# Designing a nanobody against a DUF3088 protein

An arginine on a surface loop sits at the heart of this site, with a tyrosine and another arginine close by. The target is a DUF3088 domain-containing protein from Corallococcus exercitus, and the binder is a nanobody. Every effect reported here rests on an assessment of a predicted complex, so structures and outcomes alike are computed, not measured.

Target sequence: MDTDILFLLKPDFQDAGDEARYFCPSCAYVEGVLGFYPRLRDVVQVRYVDYARPRPAIVELLGEGNQGCPVLVLAPHSRTNKPEWVREHGAHRFITDKVAISQYLAEQHGVGIPH

Starting nanobody: QVQLQESGGGLVQAGGSLRLSCAASERSISDYPRGWFRQGPGKEREFAAAIRWTLRKTYYADSVKGRFTISRDNDKNTVYLQMNSLKPDDTAVYYCAADPDADSGGIRRAGYWQYWGQGTQVTVSS

Structure prediction before any mutation:
Amino acid sequence: MDTDILFLLKPDFQDAGDEARYFCPSCAYVEGVLGFYPRLRDVVQVRYVDYARPRPAIVELLGEGNQGCPVLVLAPHSRTNKPEWVREHGAHRFITDKVAISQYLAEQHGVGIPH
Amino acid sequence: QVQLQESGGGLVQAGGSLRLSCAASERSISDYPRGWFRQGPGKEREFAAAIRWTLRKTYYADSVKGRFTISRDNDKNTVYLQMNSLKPDDTAVYYCAADPDADSGGIRRAGYWQYWGQGTQVTVSS
Repeated sequence: MDTDILFLLKPDFQDAGDEARYFCPSCAYVEGVLGFYPRLRDVVQVRYVDYARPRPAIVELLGEGNQGCPVLVLAPHSRTNKPEWVREHGAHRFITDKVAISQYLAEQHGVGIPH
Repeated sequence: QVQLQESGGGLVQAGGSLRLSCAASERSISDYPRGWFRQGPGKEREFAAAIRWTLRKTYYADSVKGRFTISRDNDKNTVYLQMNSLKPDDTAVYYCAADPDADSGGIRRAGYWQYWGQGTQVTVSS
């Protein structure tokens, strides 16, 4: 059975022209949810991508204008009571907002709702 | 749903100043990189300025550097573009944009940005 795919940036990345190391704060938000509810990793396919763009795994599915992270790509049979969270590219449906992603995970998998 | 709304456009004489604002509807994007792009008559949408949440790093197109200043008020979830020493060539529809992780290499590429406003017209008369 296909599962939803959650794309996150690998942490501890560099940006061009800078020697500092960074993490994606929005990805860290969702990582925190995964850390609170580790069983989510059994029901959502979590995939890590490199910071640098283009991100081929995401672009192939969602196009270059939707490659930001975090992003949750919905499996073909996934449904939500909140269609306003869902964006589309070709045949793929996805959720792009870290808060919406967390609310979707609560809806689908019974984890805590962001307060 | 995420919405961006520009305001502050209008008609101004060459040499004048104008301040654009872009308010975001969702607090979830208050920490996103934000940017301004513009599209002049018969031209493609081009980069003007961008600002990151952390480190307050800013980016400018060479054509506006020194004349335009991007800033943000995170409490109001709003970014601003202060435009000074305006020239007729600055006439364009100005669009604000947001993206969760626009990188320094791609920040100038309009095609990489995820959320867009509807635009506000700036017209600079001679």

Numbering is sequential along each chain rather than by an antibody scheme. The nanobody's CDR3 lies across the target's Tyr51, Arg53 and Arg55, while CDR1 meets the target's Asp97 and Lys98. Mutations are always in the binder, and each variant is compared with the template, the best design so far.

## 1. S28Y/D103L

Ser28 in CDR1 hydrogen-bonds to the target's Asp97, and Asp103 in CDR3 rests against the target's Tyr51 and Arg53, near the like-charged Asp15. The variant comes out behind in the prediction. Tyr28 keeps the hydrogen bond, but Leu103 gives up Tyr51, and several CDR3 backbone hydrogen bonds vanish, perhaps because the loop shifts.

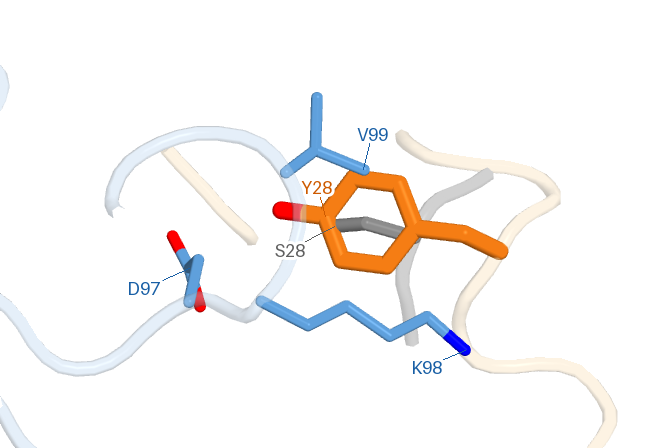
S28Y beside target Asp97, Lys98 and Val99, with the old side chain gray, the new one orange and target residues blue. Each close-up shows one of several predicted models, with close polar atoms joined by dashes; the discussion ignores those that don't recur across predictions.

## 2. Y32M/A102R

Tyr32 in CDR1 grazes the target's Ser26 and residues 96–98, while Ala102 in CDR3 brushes its Tyr51 and Arg53. Predicted affinity is far lower, and no reliable pose emerges. An arginine beside the target's Arg53 could be repelled, though losing the tyrosine may also matter.

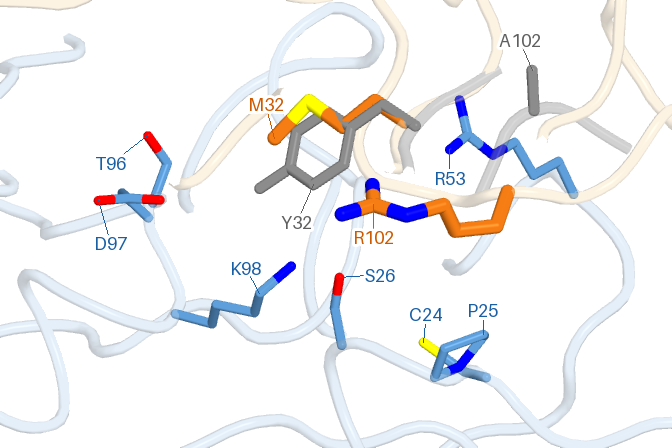
Y32M/A102R laid onto the template's pose, near target Ser26, Arg53, Asp97 and Lys98.

## 3. P100L

Pro100 in CDR3 nestles against the target's Gly68 and Cys69. Leucine underperforms badly in silico, leaving the binder's placement uncertain. Proline's compact ring probably both fits this spot and holds the loop in shape.

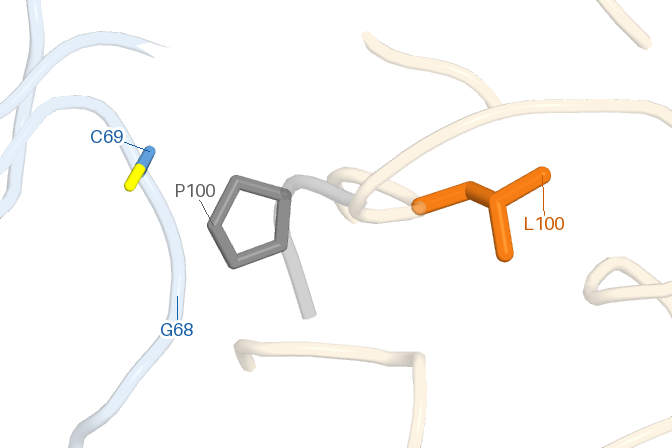
P100L beside target Gly68 and Cys69.

## 4. D101Y/Y115W

Asp101 in CDR3 forms salt bridges with the target's Arg53 and Arg55, touches Leu9 and hydrogen-bonds to the Cys69 backbone. Tyr115, at the loop's end, hydrogen-bonds to the target's Thr96. The pair is computed to be strongly unfavorable, with no dependable pose. Placing a bulky neutral ring between the arginines is the likelier cause, but it is not tested alone.

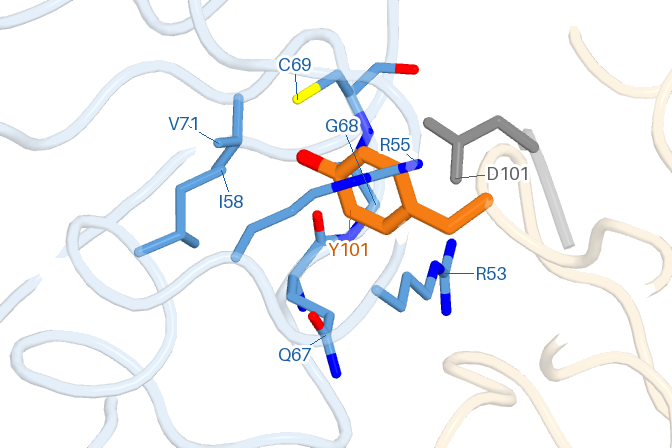
D101Y laid onto the template's pose, among target Arg53, Arg55, Gly68 and Cys69.

## 5. G106T

Gly106 in CDR3 has no lasting contact with the target. Threonine comes out ahead in the prediction and joins the template. It only skims the target's Arg53. Elsewhere, the binder's Gln114 gains a hydrogen bond to the target's Gly68 backbone, and its Arg109 loses a salt bridge to Glu64. These contacts do not clearly explain the gain; a less flexible loop might.

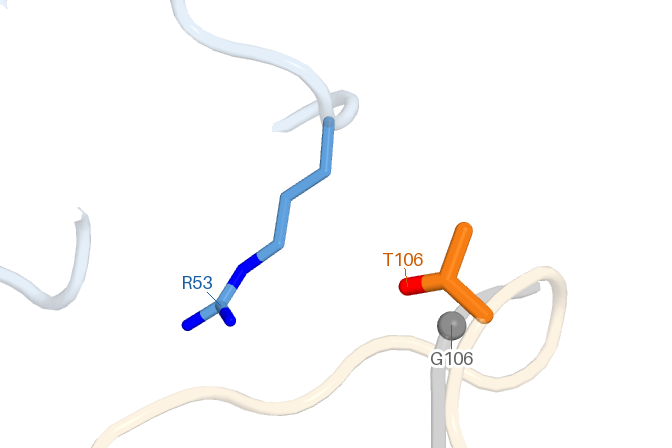
G106T near target Arg53.

## 6. A102I/D103P

Ala102 lightly contacts the target's Tyr51 and Arg53, and Asp103 lies against Tyr51, close to the target's Asp15. Predicted affinity is higher, and both mutations are carried forward. Ile102 and Pro103 now press against Arg53, Pro103 retains Tyr51, and the binder's Asp101 adds a backbone hydrogen bond to that tyrosine. Covering the arginine's hydrocarbon stem, removing a repulsive charge and stiffening the loop could all contribute.

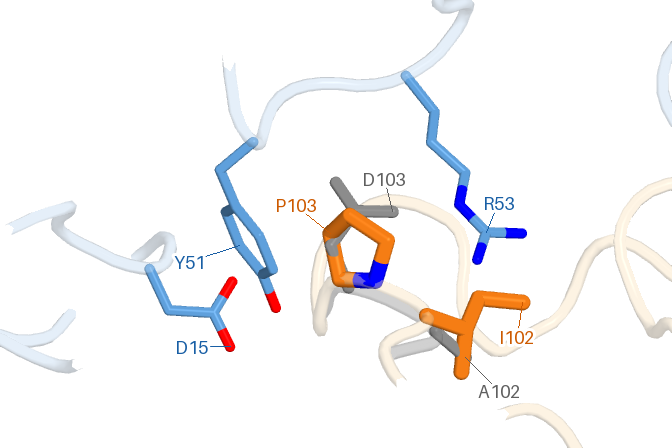
A102I/D103P with target Asp15, Tyr51 and Arg53.

## 7. P100L/D101S

Pro100 touches the target's Gly68, and Asp101 pairs with its Arg53 and Arg55. The variant falls far behind in the prediction and yields no trustworthy pose. P100L was already damaging alone, so this says little about serine.

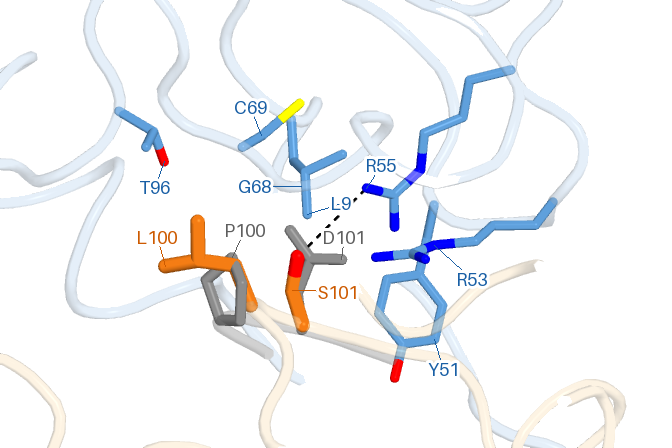
P100L/D101S near target Arg53, Arg55, Gly68 and Cys69.

## 8. P103D/T106G

Pro103 sits against the target's Tyr51 and Arg53, and Thr106 skims Arg53. Restoring the starting residues underperforms in silico. Asp103 keeps those contacts and even hydrogen-bonds to the Arg53 backbone, but Gly106 touches nothing steadily and the binder's Asp101 loses its bond to Tyr51. Ile102 alone evidently cannot sustain the earlier gains.

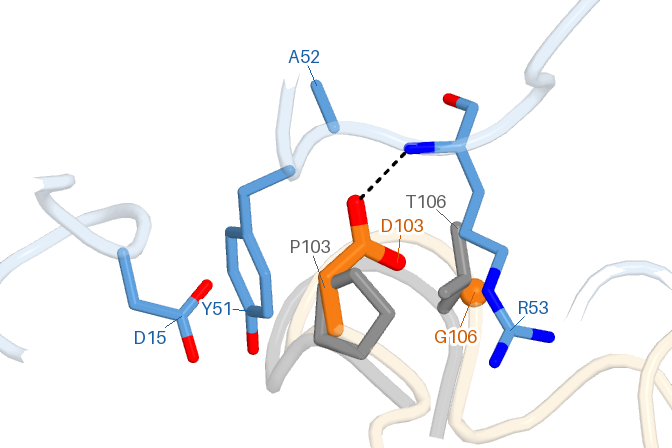
P103D/T106G near target Asp15, Tyr51 and Arg53.

## 9. R52S/D101T

Arg52 in CDR2 now forms a salt bridge with the target's Asp15, while Asp101 engages its Arg53 and Arg55. Predicted affinity is much lower. Ser52 loses contact, and Thr101 hydrogen-bonds to both arginines without offering a countercharge. Neutral hydrogen bonds seem a poor substitute for ion pairs here, although either mutation could contribute.

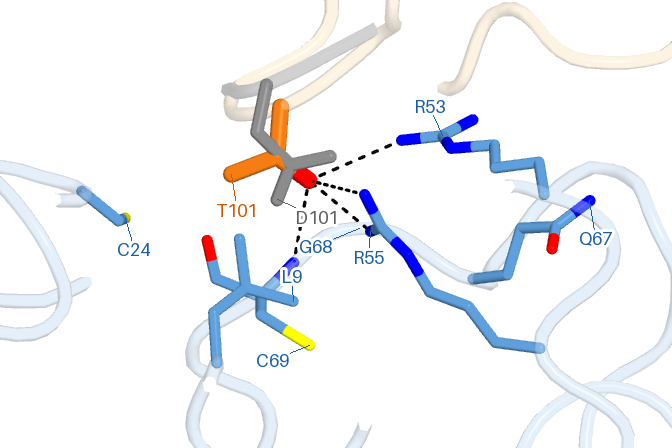
D101T among target Leu9, Arg53, Arg55 and Cys69.

## 10. D99S

Asp99 in CDR3 makes a salt bridge with the target's Arg53. Serine is computed to be highly unfavorable. It hardly reaches the arginine, and the binder's Ile102 also loses its contact there. This single mutation suggests that the acid helps position Arg53 for the rest of the loop.

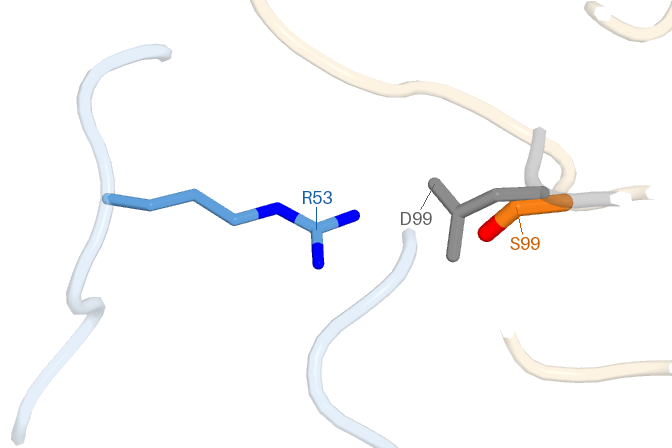
D99S beside target Arg53.

## 11. Y115T

Tyr115 leans on the target's Arg87 and hydrogen-bonds to its Thr96. Predicted affinity is about the same, and the template stays. Thr115 loses the hydrogen bond and only grazes Arg87, so the tyrosine's contacts appear dispensable.

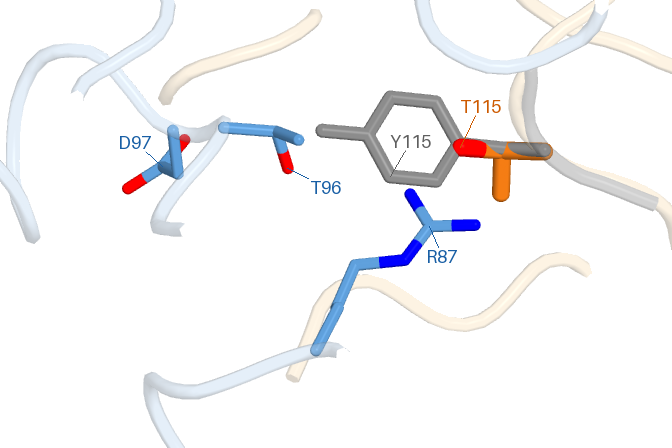
Y115T near target Arg87, Thr96 and Asp97.

## 12. P103F

Pro103 lies against the target's Tyr51 and Arg53. Phenylalanine comes out behind in the prediction. Its ring contacts Tyr51 and Asp15 but leaves Arg53, so extra nonpolar bulk apparently cannot replace proline's fit.

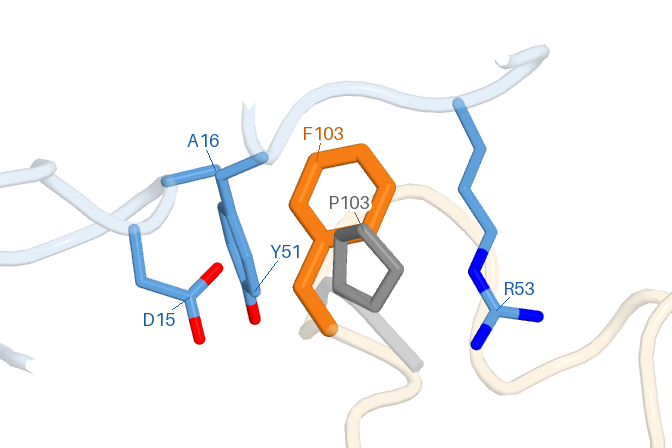
P103F with target Asp15, Tyr51 and Arg53.

## 13. G111H/Y115H

Gly111 in CDR3 brushes the target's Glu64 and Gly65, while Tyr115 contacts its Arg87 and Thr96. The variant performs on a par with the template in silico and is not kept. His111 rests against Glu64, and His115 hydrogen-bonds to the target's Asp97, whose bond to the binder's Ser28 disappears. This edge seems able to trade polar contacts at little cost.

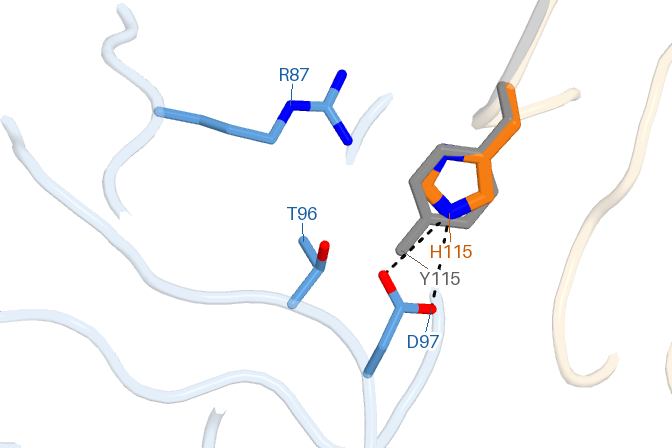
Y115H near target Arg87, Thr96 and Asp97.

## 14. P103I

Isoleucine replaces the proline that meets the target's Tyr51 and Arg53. Predicted affinity is far lower. Ile103 keeps both contacts and adds the target's Ala52, yet the binder's Ile102 leaves Arg53 and its Asp101 loses the bond to Tyr51. Proline may therefore matter through the backbone shape it imposes on its neighbors.

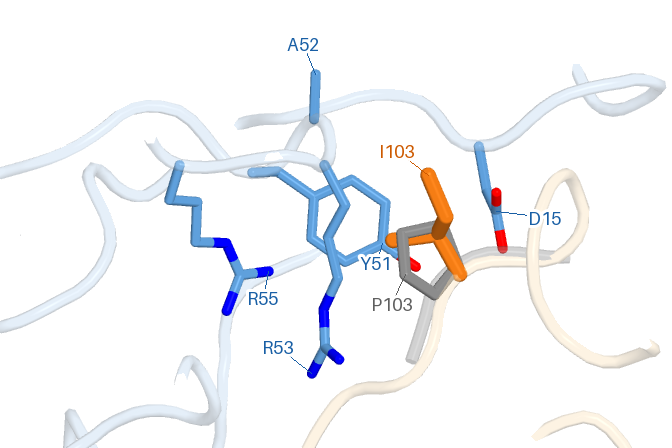
P103I beside target Tyr51, Ala52 and Arg53.

## 15. R52V

The binder's Arg52 pairs with the target's Asp15. Valine is computed to be roughly neutral, and the template stands. Val52 makes no steady contact, so this salt bridge looks expendable. That points to D101T as the likelier cause of the drop in variant 9.

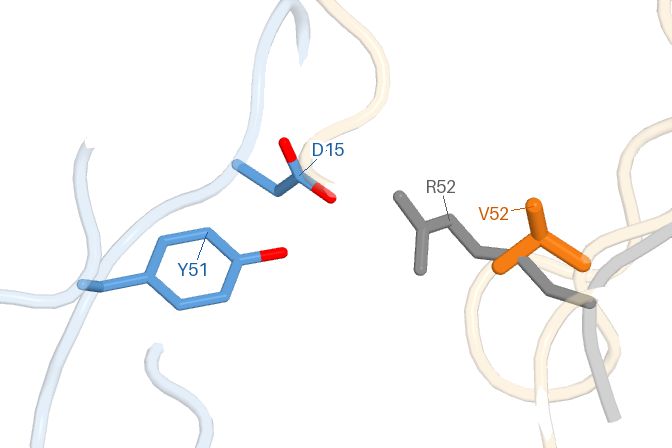
R52V near target Asp15 and Tyr51.

## 16. D99S/P103V

Asp99 forms a salt bridge with the target's Arg53, and Pro103 rests on that arginine and Tyr51. The variant underperforms severely in silico, with no convincing pose. D99S alone was very costly, so valine's share is unknown.

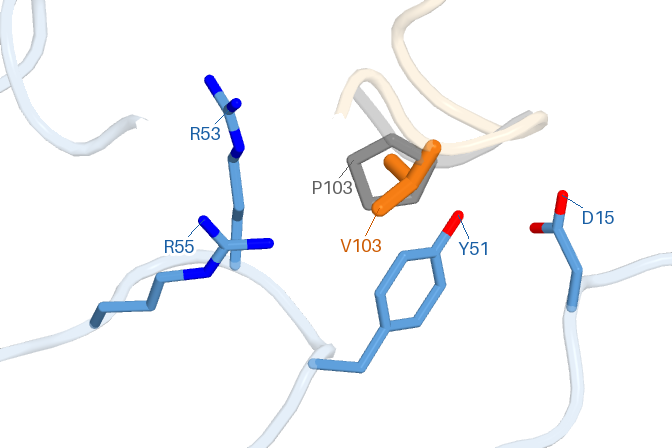
P103V near target Asp15, Tyr51, Arg53 and Arg55.

## 17. R52K/Q114L

Arg52 pairs with the target's Asp15. Gln114, late in CDR3, touches the target's Thr96 and hydrogen-bonds to the Gly68 backbone and, through its own backbone, to Arg87. The variant outperforms the template in silico, and both mutations are kept. Lys52 preserves the salt bridge and adds a hydrogen bond to the target's Tyr51. Leu114 gives up the Gly68 bond but fits against the target's Asn66 and Thr96. Either the new bond or the nonpolar contact could explain the gain.

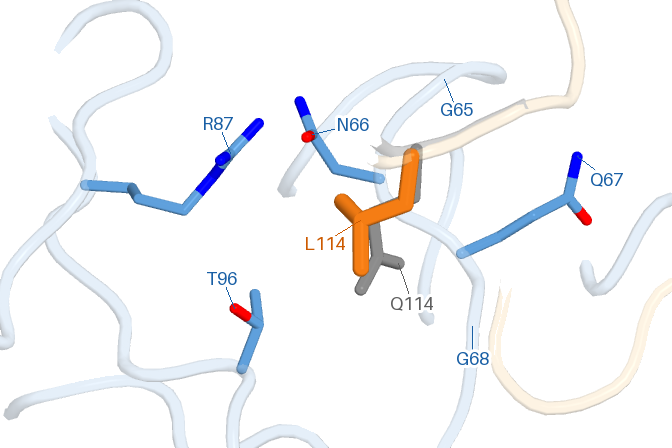
Q114L among target Asn66, Gly68, Arg87 and Thr96.

## What the target wants

The best design is variant 17, which carries R52K/A102I/D103P/G106T/Q114L and comes out far ahead of the start in the prediction, with a confidently modelled interface.

Final nanobody: QVQLQESGGGLVQAGGSLRLSCAASERSISDYPRGWFRQGPGKEREFAAAIKWTLRKTYYADSVKGRFTISRDNDKNTVYLQMNSLKPDDTAVYYCAADPDIPSGTIRRAGYWLYWGQGTQVTVSS

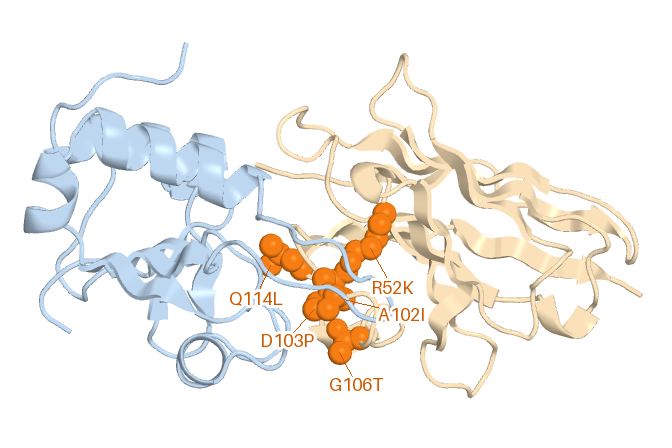
The final complex, with the target pale blue, the binder pale orange and side chains that differ from the start as orange spheres.

The predictions favor a CDR3 that surrounds the target's Arg53 with both negative charge and nonpolar surface. Binder Asp99 pairs with that arginine, and Asp101 bridges it and Arg55, although Asp101 is never mutated alone. Pro100 suits the target's Gly68 and Cys69, while Pro103 suits its Tyr51 and Arg53. Ile102 alongside Pro103 is favored, as is threonine over glycine at 106.

Away from this core, Lys52 and Leu114 are favored as a pair, while positions 52 and 115 each tolerate a smaller residue. The predictions argue against neutralizing either aspartate, swapping either proline for a larger hydrophobic residue and, more tentatively, placing a positive charge at 102 beside the target's arginine.